Client: A tyrosine sits between two nearby prolines in a loop of my target, a TfoX/Sxy family protein. How does my antibody Fv meet that site?

The target: MGTRAETMDFLTDQLTALPNIRTRKMFGEYCLYCDDKPVAFVCDDELFVKPTEAGREYIGDPVEAPAYPGSKMYYLVSGDRWEDREWITGLIDVTATALPPAKPKPKPKPKPKTPAKPKPKPT

The starting antibody: VH: QVQLQQSGPRLVRPSQTLSLTCAISGDSISNDSYIWSWIRQSPSRGLEWLGRTYQFGGGENDYAVSVKSRITVNPDTSRNQFTLQLNSVTPEDTALYYCARLEFKGGAFDIWGQGTLVTVSS VL: QSALTQPASVSGSPGQSITISCTGTSSDIGRFEYVSWYQQHPDKAPKVLLYEVSKRYSGVSSRFSGSKSGNTASLTISGLQAEDQADYHCSSWTTSNEWVFGGGTKLTVL

This is the structural model for those sequences.
């Protein structure tokens, strides 16, 4: 079980027209982000896109499956569909547009203790 | 070795909020391999999954349909813990409450807290 | 009422094999391969035995095995031992995006 790096390289290359495409590796699988929104999981070399009404209309009768044991149902998109650069770009775009804004990072709580050491300057 | 240590009150009055805490040691709540859950056990309903929180994939909280309107699970990454809040409790919420870790790849609850018996009574 | 149906009790003698059934629907056990089994001794938290129907969790004896056919999952314990006397629970993922458990089976080793 796992997703090959070559699969992620291909998928991200297909999506270069979209802003802020990013991946995060998680225990041999990947999460795909667009505009800091988590739009899909890639598990076992298969693409699982987060369900949205816009994505359902775009795909037209999507196959639904869990991305991993105990995950919610995602739209399973076969590899031959994401070989079509324009089609897969459109799907990820409508999905990212429909998803809520990325969550802000939580702020650290203040602590009345020793000051933090200064960070070194960048080289 | 990973341990889940539970804390919280054991007696709650009807209509109040049940609040429990699960502290994680030996691992991080932000570990992408795990999902952090609350499960309760009663003689009438057996084991009952209540909800979960996880940080991977942008982080989400999911809840069982039967309690969805009353439950909140809150991660606290700075304290490496997560909490259960169950609002508007009734005597039917009397149960032994567990926190548990689910392993992402296997779908198994592999580490459990010690359990907290919560009685809801006037 | 639990979502998955297990017999309330089963019994066996040391050295025998027994099987505990767990019956669900086409929306849980019949739909997914995400069935787990847990052993629970009195006053203890449950302990995972099997996951994904038949995979043994690390450190679990090969005396425990699992299978599934249609809407029914089964736990088989071979070579029964006194310490196997416990409650056994099954679980499955559902199309409603939640985990459900069986009502539990009390195993008595005579």
């Amino acid at each position: 079980m796992g997703t090959r790096a070559e699969t992620m390289d291909f998928l991200t290359d297909q999506l270069t027209a979209l802003p802020n495409i990013r991946t995060r590796k998680m225990f041999g699988e990947y999460c795909l982000y667009c505009d800091d929104k988590p739009v899909a999981f890639v598990c076992d070399d298969e693409l699982f896109v987060k369900p949205t009404e816009a994505g359902r209309e775009y795909i037209g009768d999507p196959v639904e499956a869990p991305a991993y044991p105990g995950s919610k149902m995602y739209y399973l998109v076969s590899g031959d569909r994401w070989e079509d650069r324009e089609w897969i770009t459109g799907l990820i775009d409508v999905t990212a547009t429909a998803l809520p804004p990325a969550k802000p990072k939580p702020k650290p709580k203040p602590k009345p203790k020793t000051p933090a050491k200064p960070k070194p300057k960048p080289t | 070795q990973v341990q889940l240590q539970q804390s919280g009150p054991r007696l709650v009055r009807p209509s109040q909020t049940l609040s429990l805490t699960c502290a994680i040691s030996g691992d991080s709540i932000s570990n992408d391999s795990y999902i952090w859950s609350w499960i309760r056990q009663s003689p009438s309903r057996g084991l009952e999954w209540l909800g979960r929180t996880y940080q991977f994939g942008g982080g989400e909280n999911d809840y069982a349909v039967s309690v969805k309107s009353r439950i909140t699970v809150n991660p606290d990454t700075s304290r490496n813990q997560f909490t259960l809040q169950l609002n508007s409790v009734t005597p039917e919420d009397t149960a032994l409450y567990y926190c548990a870790r689910l392993e992402f790849k296997g779908g198994a609850f592999d580490i459990w807290g010690q359990g907290t018996l919560v009685t809801v009574s006037s | 009422q639990s979502a998955l149906t297990q017999p309330a009790s089963v019994s066996g003698s040391p050295g025998q094999s027994i099987t505990i059934s767990c019956t669900g629907t086409s929306s849980d056990i019949g739909r997914f391969e995400y069935v787990s089994w847990y052993q629970q001794h009195p006053d203890k938290a449950p302990k995972v035995l099997l996951y994904e129907v038949s995979k043994r969790y690390s450190g679990v004896s090969s005396r425990f095995s699992g299978s599934k056919s249609g809407n029914t999952a089964s736990l088989t314990i071979s070579g029964l031992q006194a310490e196997d006397q416990a409650d056994y629970h099954c679980s499955s993922w559902t199309t409603s995006n939640e985990w459900v458990f069986g009502g539990g089976t009390k195993l008595t080793v005579l």

Consultant: That is Y68, numbering sequentially along each chain. Heavy-chain F56 and F104 lie against it, while light-chain aromatics line the surrounding loop, from target P66 to M73. All structures and outcomes here are predictions from a model, untested by experiment.

Client: With that design as the baseline, what about heavy-chain F56→Y with light-chain N97→D?

Consultant: The pair is computed to be strongly unfavorable. F56 normally nestles among target M26, F41 and Y68, and N97 rests on target K72. The mutant has no reliable modelled placement, so its contacts are unknown. Burying a hydroxyl in a greasy patch may be costly, but either swap could be responsible.

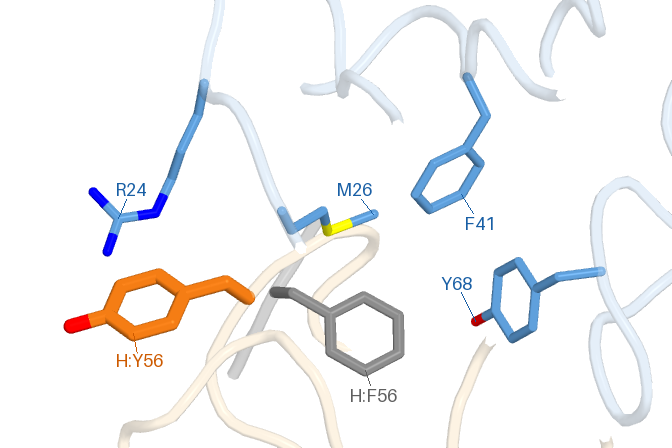
Heavy-chain F56→Y, with the old side chain gray, the new one orange, and target R24, M26, F41 and Y68 blue. Dashes in these pictures mark polar contacts in a single prediction; the description keeps to bonds found in a majority of the models.

Client: And heavy-chain S33→G with G58→Y?

Consultant: These are expected to reduce affinity. Y58 reaches target K37, P38, P100 and P101, where glycine offered little. However, position 33 nearly lets go of target F27, and heavy-chain G59 loses its backbone hydrogen bond to target K103. The gains apparently fail to cover the losses.

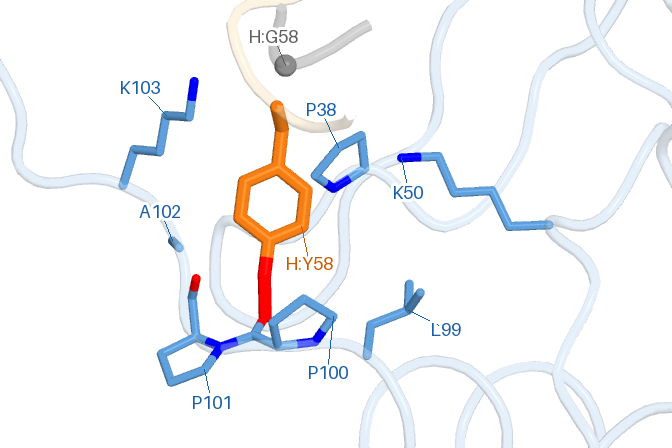
Heavy-chain G58→Y with target P38, P100, P101 and K103.

Client: How do heavy-chain F56→W and G58→N fare?

Consultant: They are computed to be unfavorable. Tryptophan keeps phenylalanine's partners and adds a hydrogen bond to target Y68, while position 58 still only grazes the surface. The contacts do not explain the decline.

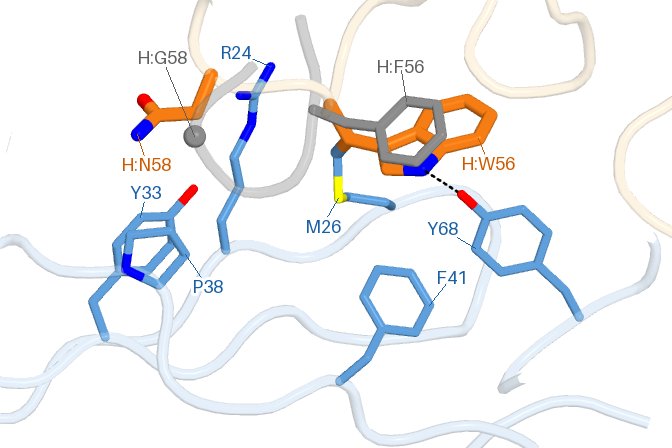
Heavy-chain F56→W and G58→N with target M26, Y33, P38, F41 and Y68.

Client: What does light-chain F32→L do alone?

Consultant: It is expected to reduce affinity sharply. The ring lies against target P66 and M73; with leucine, no dependable binding arrangement emerges. Since leucine is also hydrophobic, the broad, flat face probably matters, as aromatic rings stack well on proline.

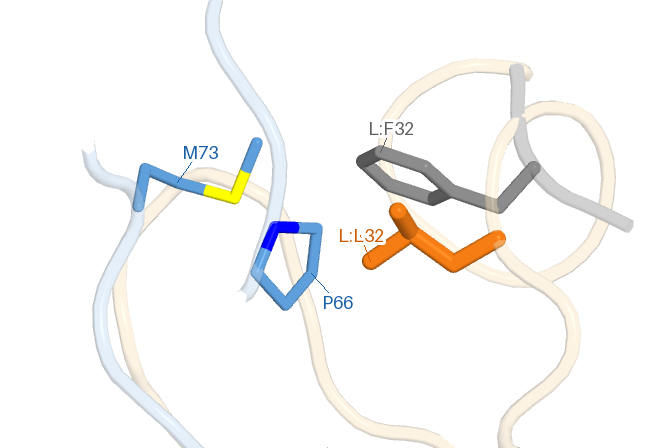
Light-chain F32→L with target P66 and M73.

Client: And heavy-chain G106→Y?

Consultant: This is computed to be favorable and becomes the baseline. Both residues merely brush target P69, so contacts offer no explanation. Replacing flexible glycine might steady the CDR-H3 loop.

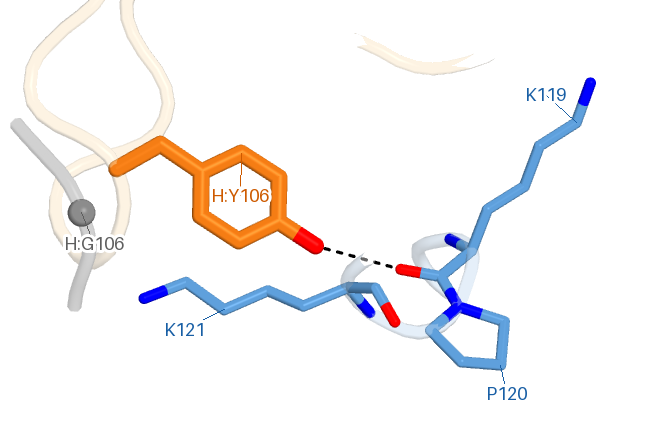
Heavy-chain G106→Y with target K119, P120 and K121.

Client: What about adding heavy-chain G57→M and light-chain N97→D?

Consultant: Expected affinity is about the same, so neither is kept. Methionine settles against target C31, P38, A40, F41 and Y74, a patch glycine hardly reaches. D97 stays on target K72 but loses the baseline's hydrogen bond to the target M73 backbone, and hydrogen bonds to target Y33 and E64 disappear elsewhere. Gains and losses may cancel.

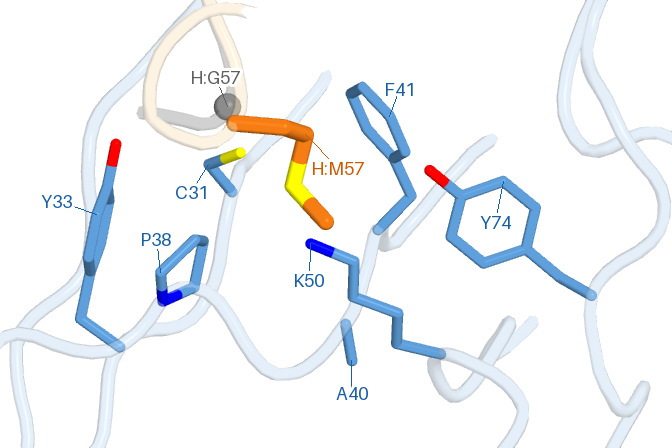
Heavy-chain G57→M with target C31, P38, A40, F41 and Y74.

Client: Heavy-chain F56→A with light-chain Y57→F?

Consultant: That combination is expected to reduce affinity. Alanine retains target M26 but gives up F41 and Y68. Light-chain position 57 has no lasting target contact either way, making the missing ring the likelier cause, though it is not isolated.

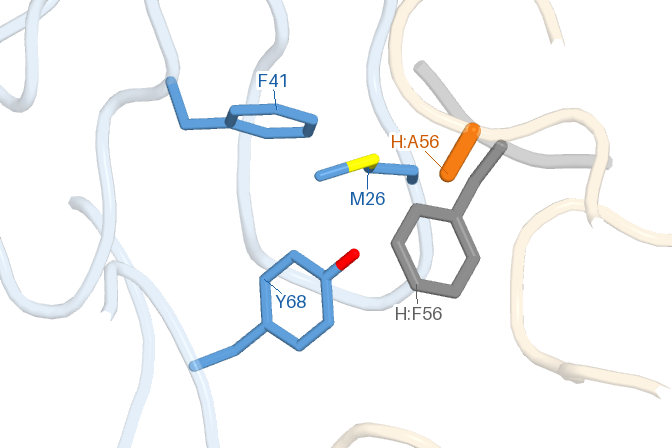
Heavy-chain F56→A with target M26, F41 and Y68.

Client: Heavy-chain F104→V with light-chain E33→D?

Consultant: Together they are expected to enhance affinity, and both join the baseline. Valine keeps target Y68 and adds F27, which now also meets heavy-chain F56 while slipping from heavy-chain S33 and K105. A smaller hydrophobic residue may let this cluster fit better. Light-chain position 33 stays off the target, but could contribute indirectly.

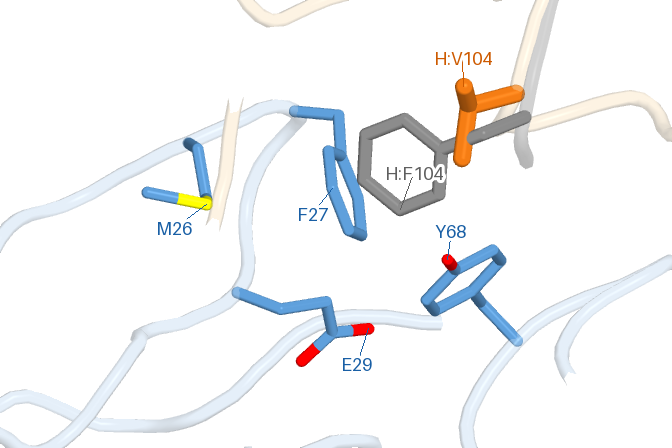
Heavy-chain F104→V with target M26, F27, E29 and Y68.

Client: What happens with heavy-chain S33→A and light-chain D33→N?

Consultant: The mutant is computed to be neutral, and the baseline stands. Alanine, like serine, only skims target F27, and the light-chain residue remains out of contact. Neither the hydroxyl nor the charge seems essential.

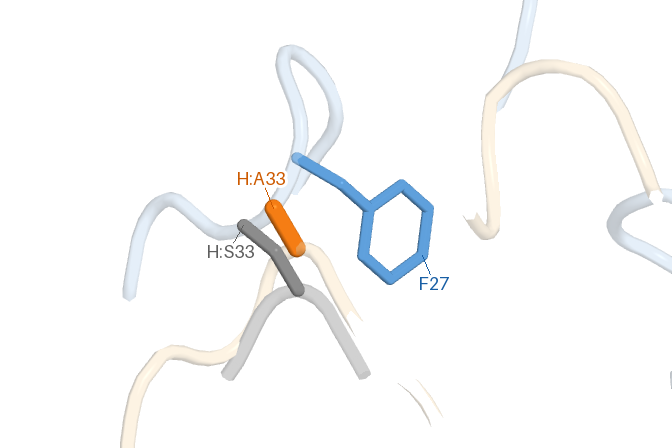
Heavy-chain S33→A with target F27.

Client: And heavy-chain L102→S with Y106→K?

Consultant: This pair is computed to be favorable and is carried forward. Position 102 still makes no stable contact, and 106 still just grazes target P69. Neighboring heavy-chain K105, however, regains target F27 and forms a salt bridge with E29. One or both swaps may help the loop present that lysine.

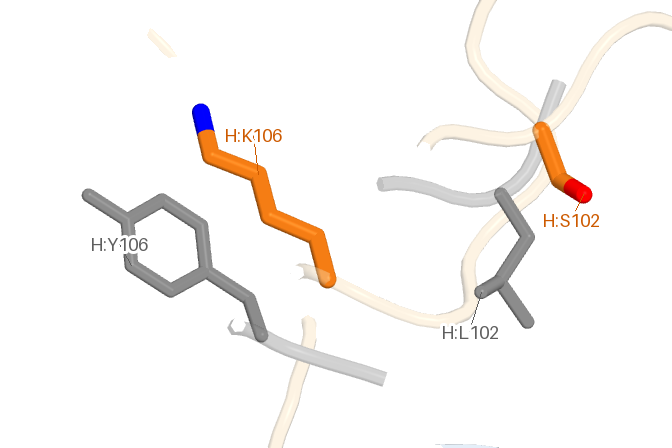
Heavy-chain L102→S and Y106→K, with no target residue close enough to draw.

Client: How about heavy-chain S33→A with Y34→A?

Consultant: Little change in affinity is expected, so the baseline holds. A33 sits more snugly on target F27 than serine does, without evident benefit. Position 34 has no persistent target contact, which may be why its ring is dispensable.

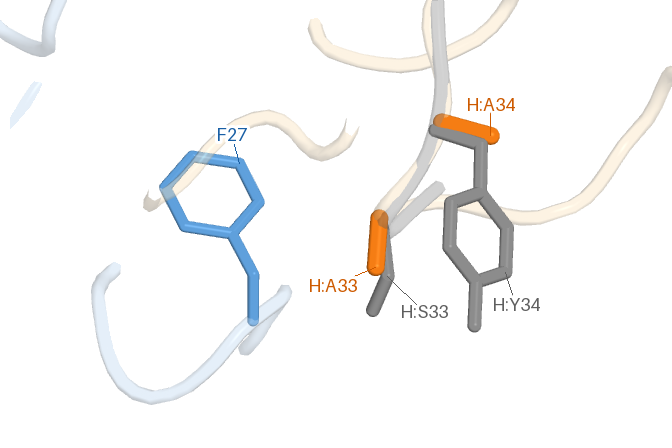
Heavy-chain S33→A and Y34→A with target F27.

Client: Heavy-chain S33→V with G107→M?

Consultant: Those swaps are computed to be unfavorable. Both turn glancing contacts into close ones, valine with target F27 and methionine with P69 and G70. But the antibody shifts, breaking heavy-chain E60's salt bridge to target K50 and light-chain R31's hydrogen bond to target E64. The added bulk may push it out of register.

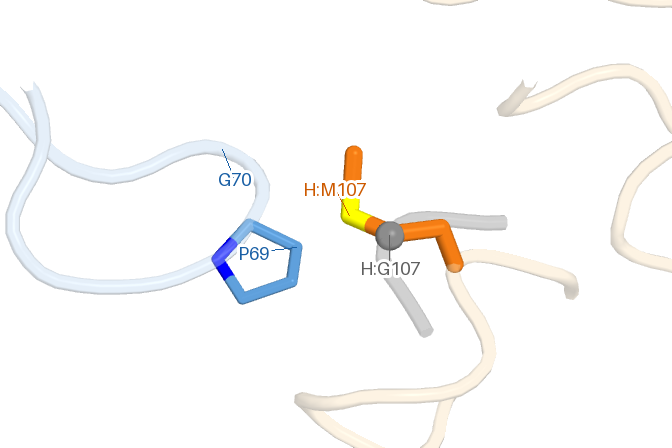
Heavy-chain G107→M with target P69 and G70.

Client: What does heavy-chain I35→V do?

Consultant: It is computed to be neutral and is not adopted. Trimming a carbon removes a faint contact with target Y68. A salt bridge appears between heavy-chain D32 and target R24, with no net gain.

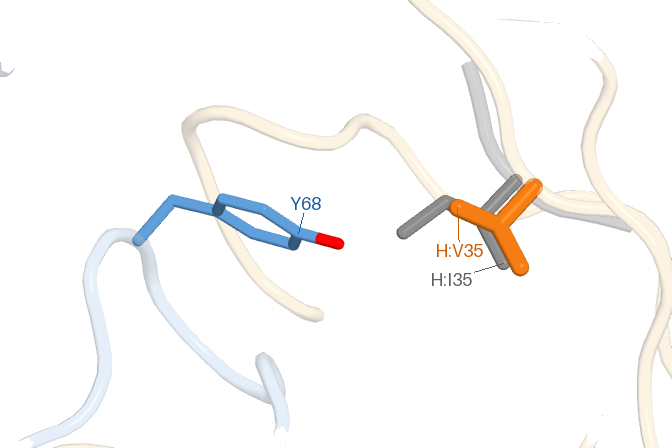
Heavy-chain I35→V with target Y68.

Client: And heavy-chain N31→Y?

Consultant: Predicted affinity hardly moves, leaving the baseline unchanged. Asparagine has no regular partner and tyrosine only just reaches target P112, suggesting a peripheral position.

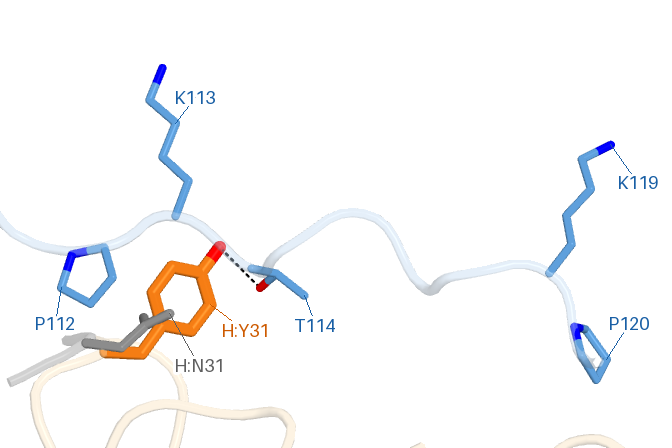
Heavy-chain N31→Y with target P112, K113 and T114.

Client: Heavy-chain G107→V with light-chain W93→Y?

Consultant: This mutant is expected to reduce affinity greatly. Y93 preserves tryptophan's contacts with target G70 and S71 and adds a hydrogen bond to the K72 backbone. V107 presses on target P69, which glycine scarcely meets. Crowding there would fit the methionine mutant too, but both carry a second swap, and the contacts leave the size of the drop unexplained.

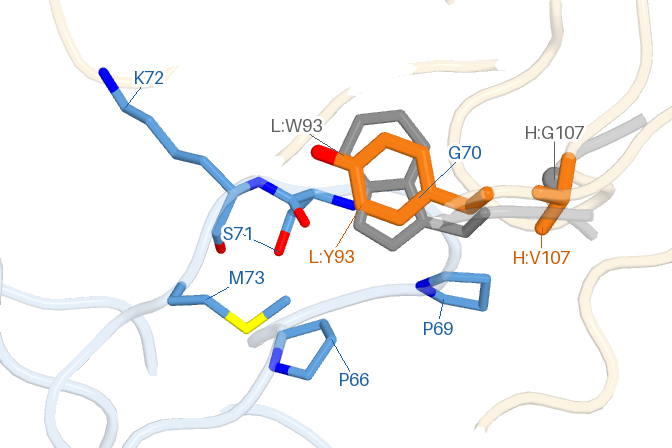
Light-chain W93→Y and heavy-chain G107→V with target P69, G70, S71 and K72.

Client: What about heavy-chain K105→H?

Consultant: The computed effect is neutral, so lysine stays. Histidine gives up the salt bridge to target E29, but lies against M1, F27 and E29 and hydrogen-bonds to the F27 backbone, plausibly an even trade.

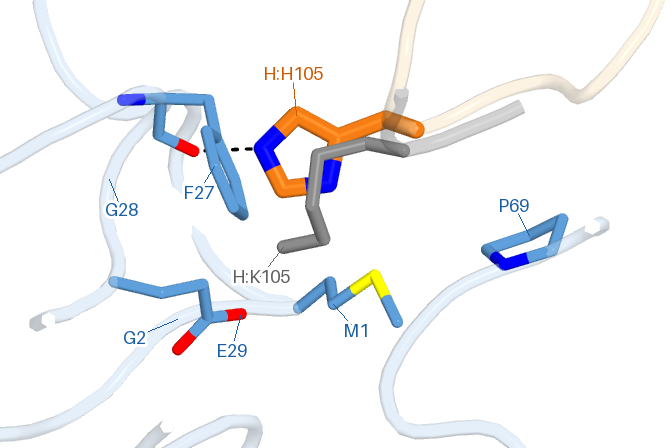
Heavy-chain K105→H with target M1, F27 and E29.

Client: Which design ranks highest overall?

Consultant: The one carrying heavy-chain L102→S, F104→V and G106→K with light-chain E33→D. It is computed to be far more favorable than the start, with a confidently modelled interface.

Its sequence: VH: QVQLQQSGPRLVRPSQTLSLTCAISGDSISNDSYIWSWIRQSPSRGLEWLGRTYQFGGGENDYAVSVKSRITVNPDTSRNQFTLQLNSVTPEDTALYYCARSEVKKGAFDIWGQGTLVTVSS VL: QSALTQPASVSGSPGQSITISCTGTSSDIGRFDYVSWYQQHPDKAPKVLLYEVSKRYSGVSSRFSGSKSGNTASLTISGLQAEDQADYHCSSWTTSNEWVFGGGTKLTVL

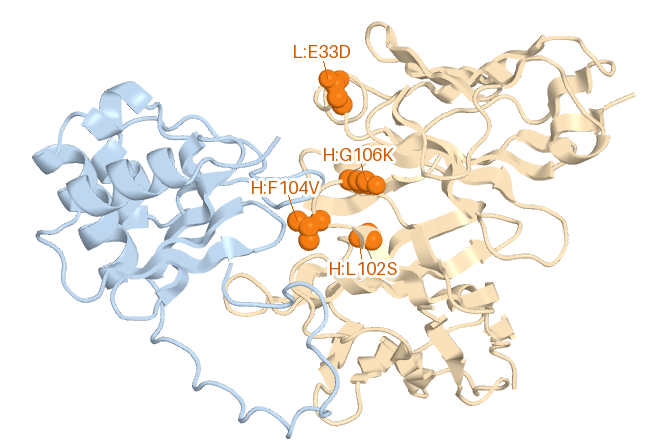
The final complex, with the target pale blue, the antibody pale orange, and side chains that differ from the start as orange spheres.

Client: So what does this target want from a binder?

Consultant: The predictions favor a fitted hydrophobic center, with phenylalanine at heavy-chain 56 against target M26, F27, F41 and Y68, probably helped by compact valine at heavy-chain 104. Along target P66 to M73, they favor light-chain aromatics: F32 has the clearest support, while Y34, W93 and W99 also supply contacts.

Polar partners surround that center. Heavy-chain E60 and D62 offer acids to target K72, with E60 also reaching K50, and heavy-chain R52 hydrogen-bonds to the target G70 backbone. Lysine or histidine at heavy-chain 105 meets target F27 and E29, and something larger than glycine appears preferable at heavy-chain 106.

The predictions discourage losing the ring at light-chain 32 and, less certainly because those swaps come in pairs, replacing heavy-chain F56 or enlarging heavy-chain G58 or G107. Extra contact alone is a poor guide to predicted affinity, especially when it costs existing hydrogen bonds or salt bridges.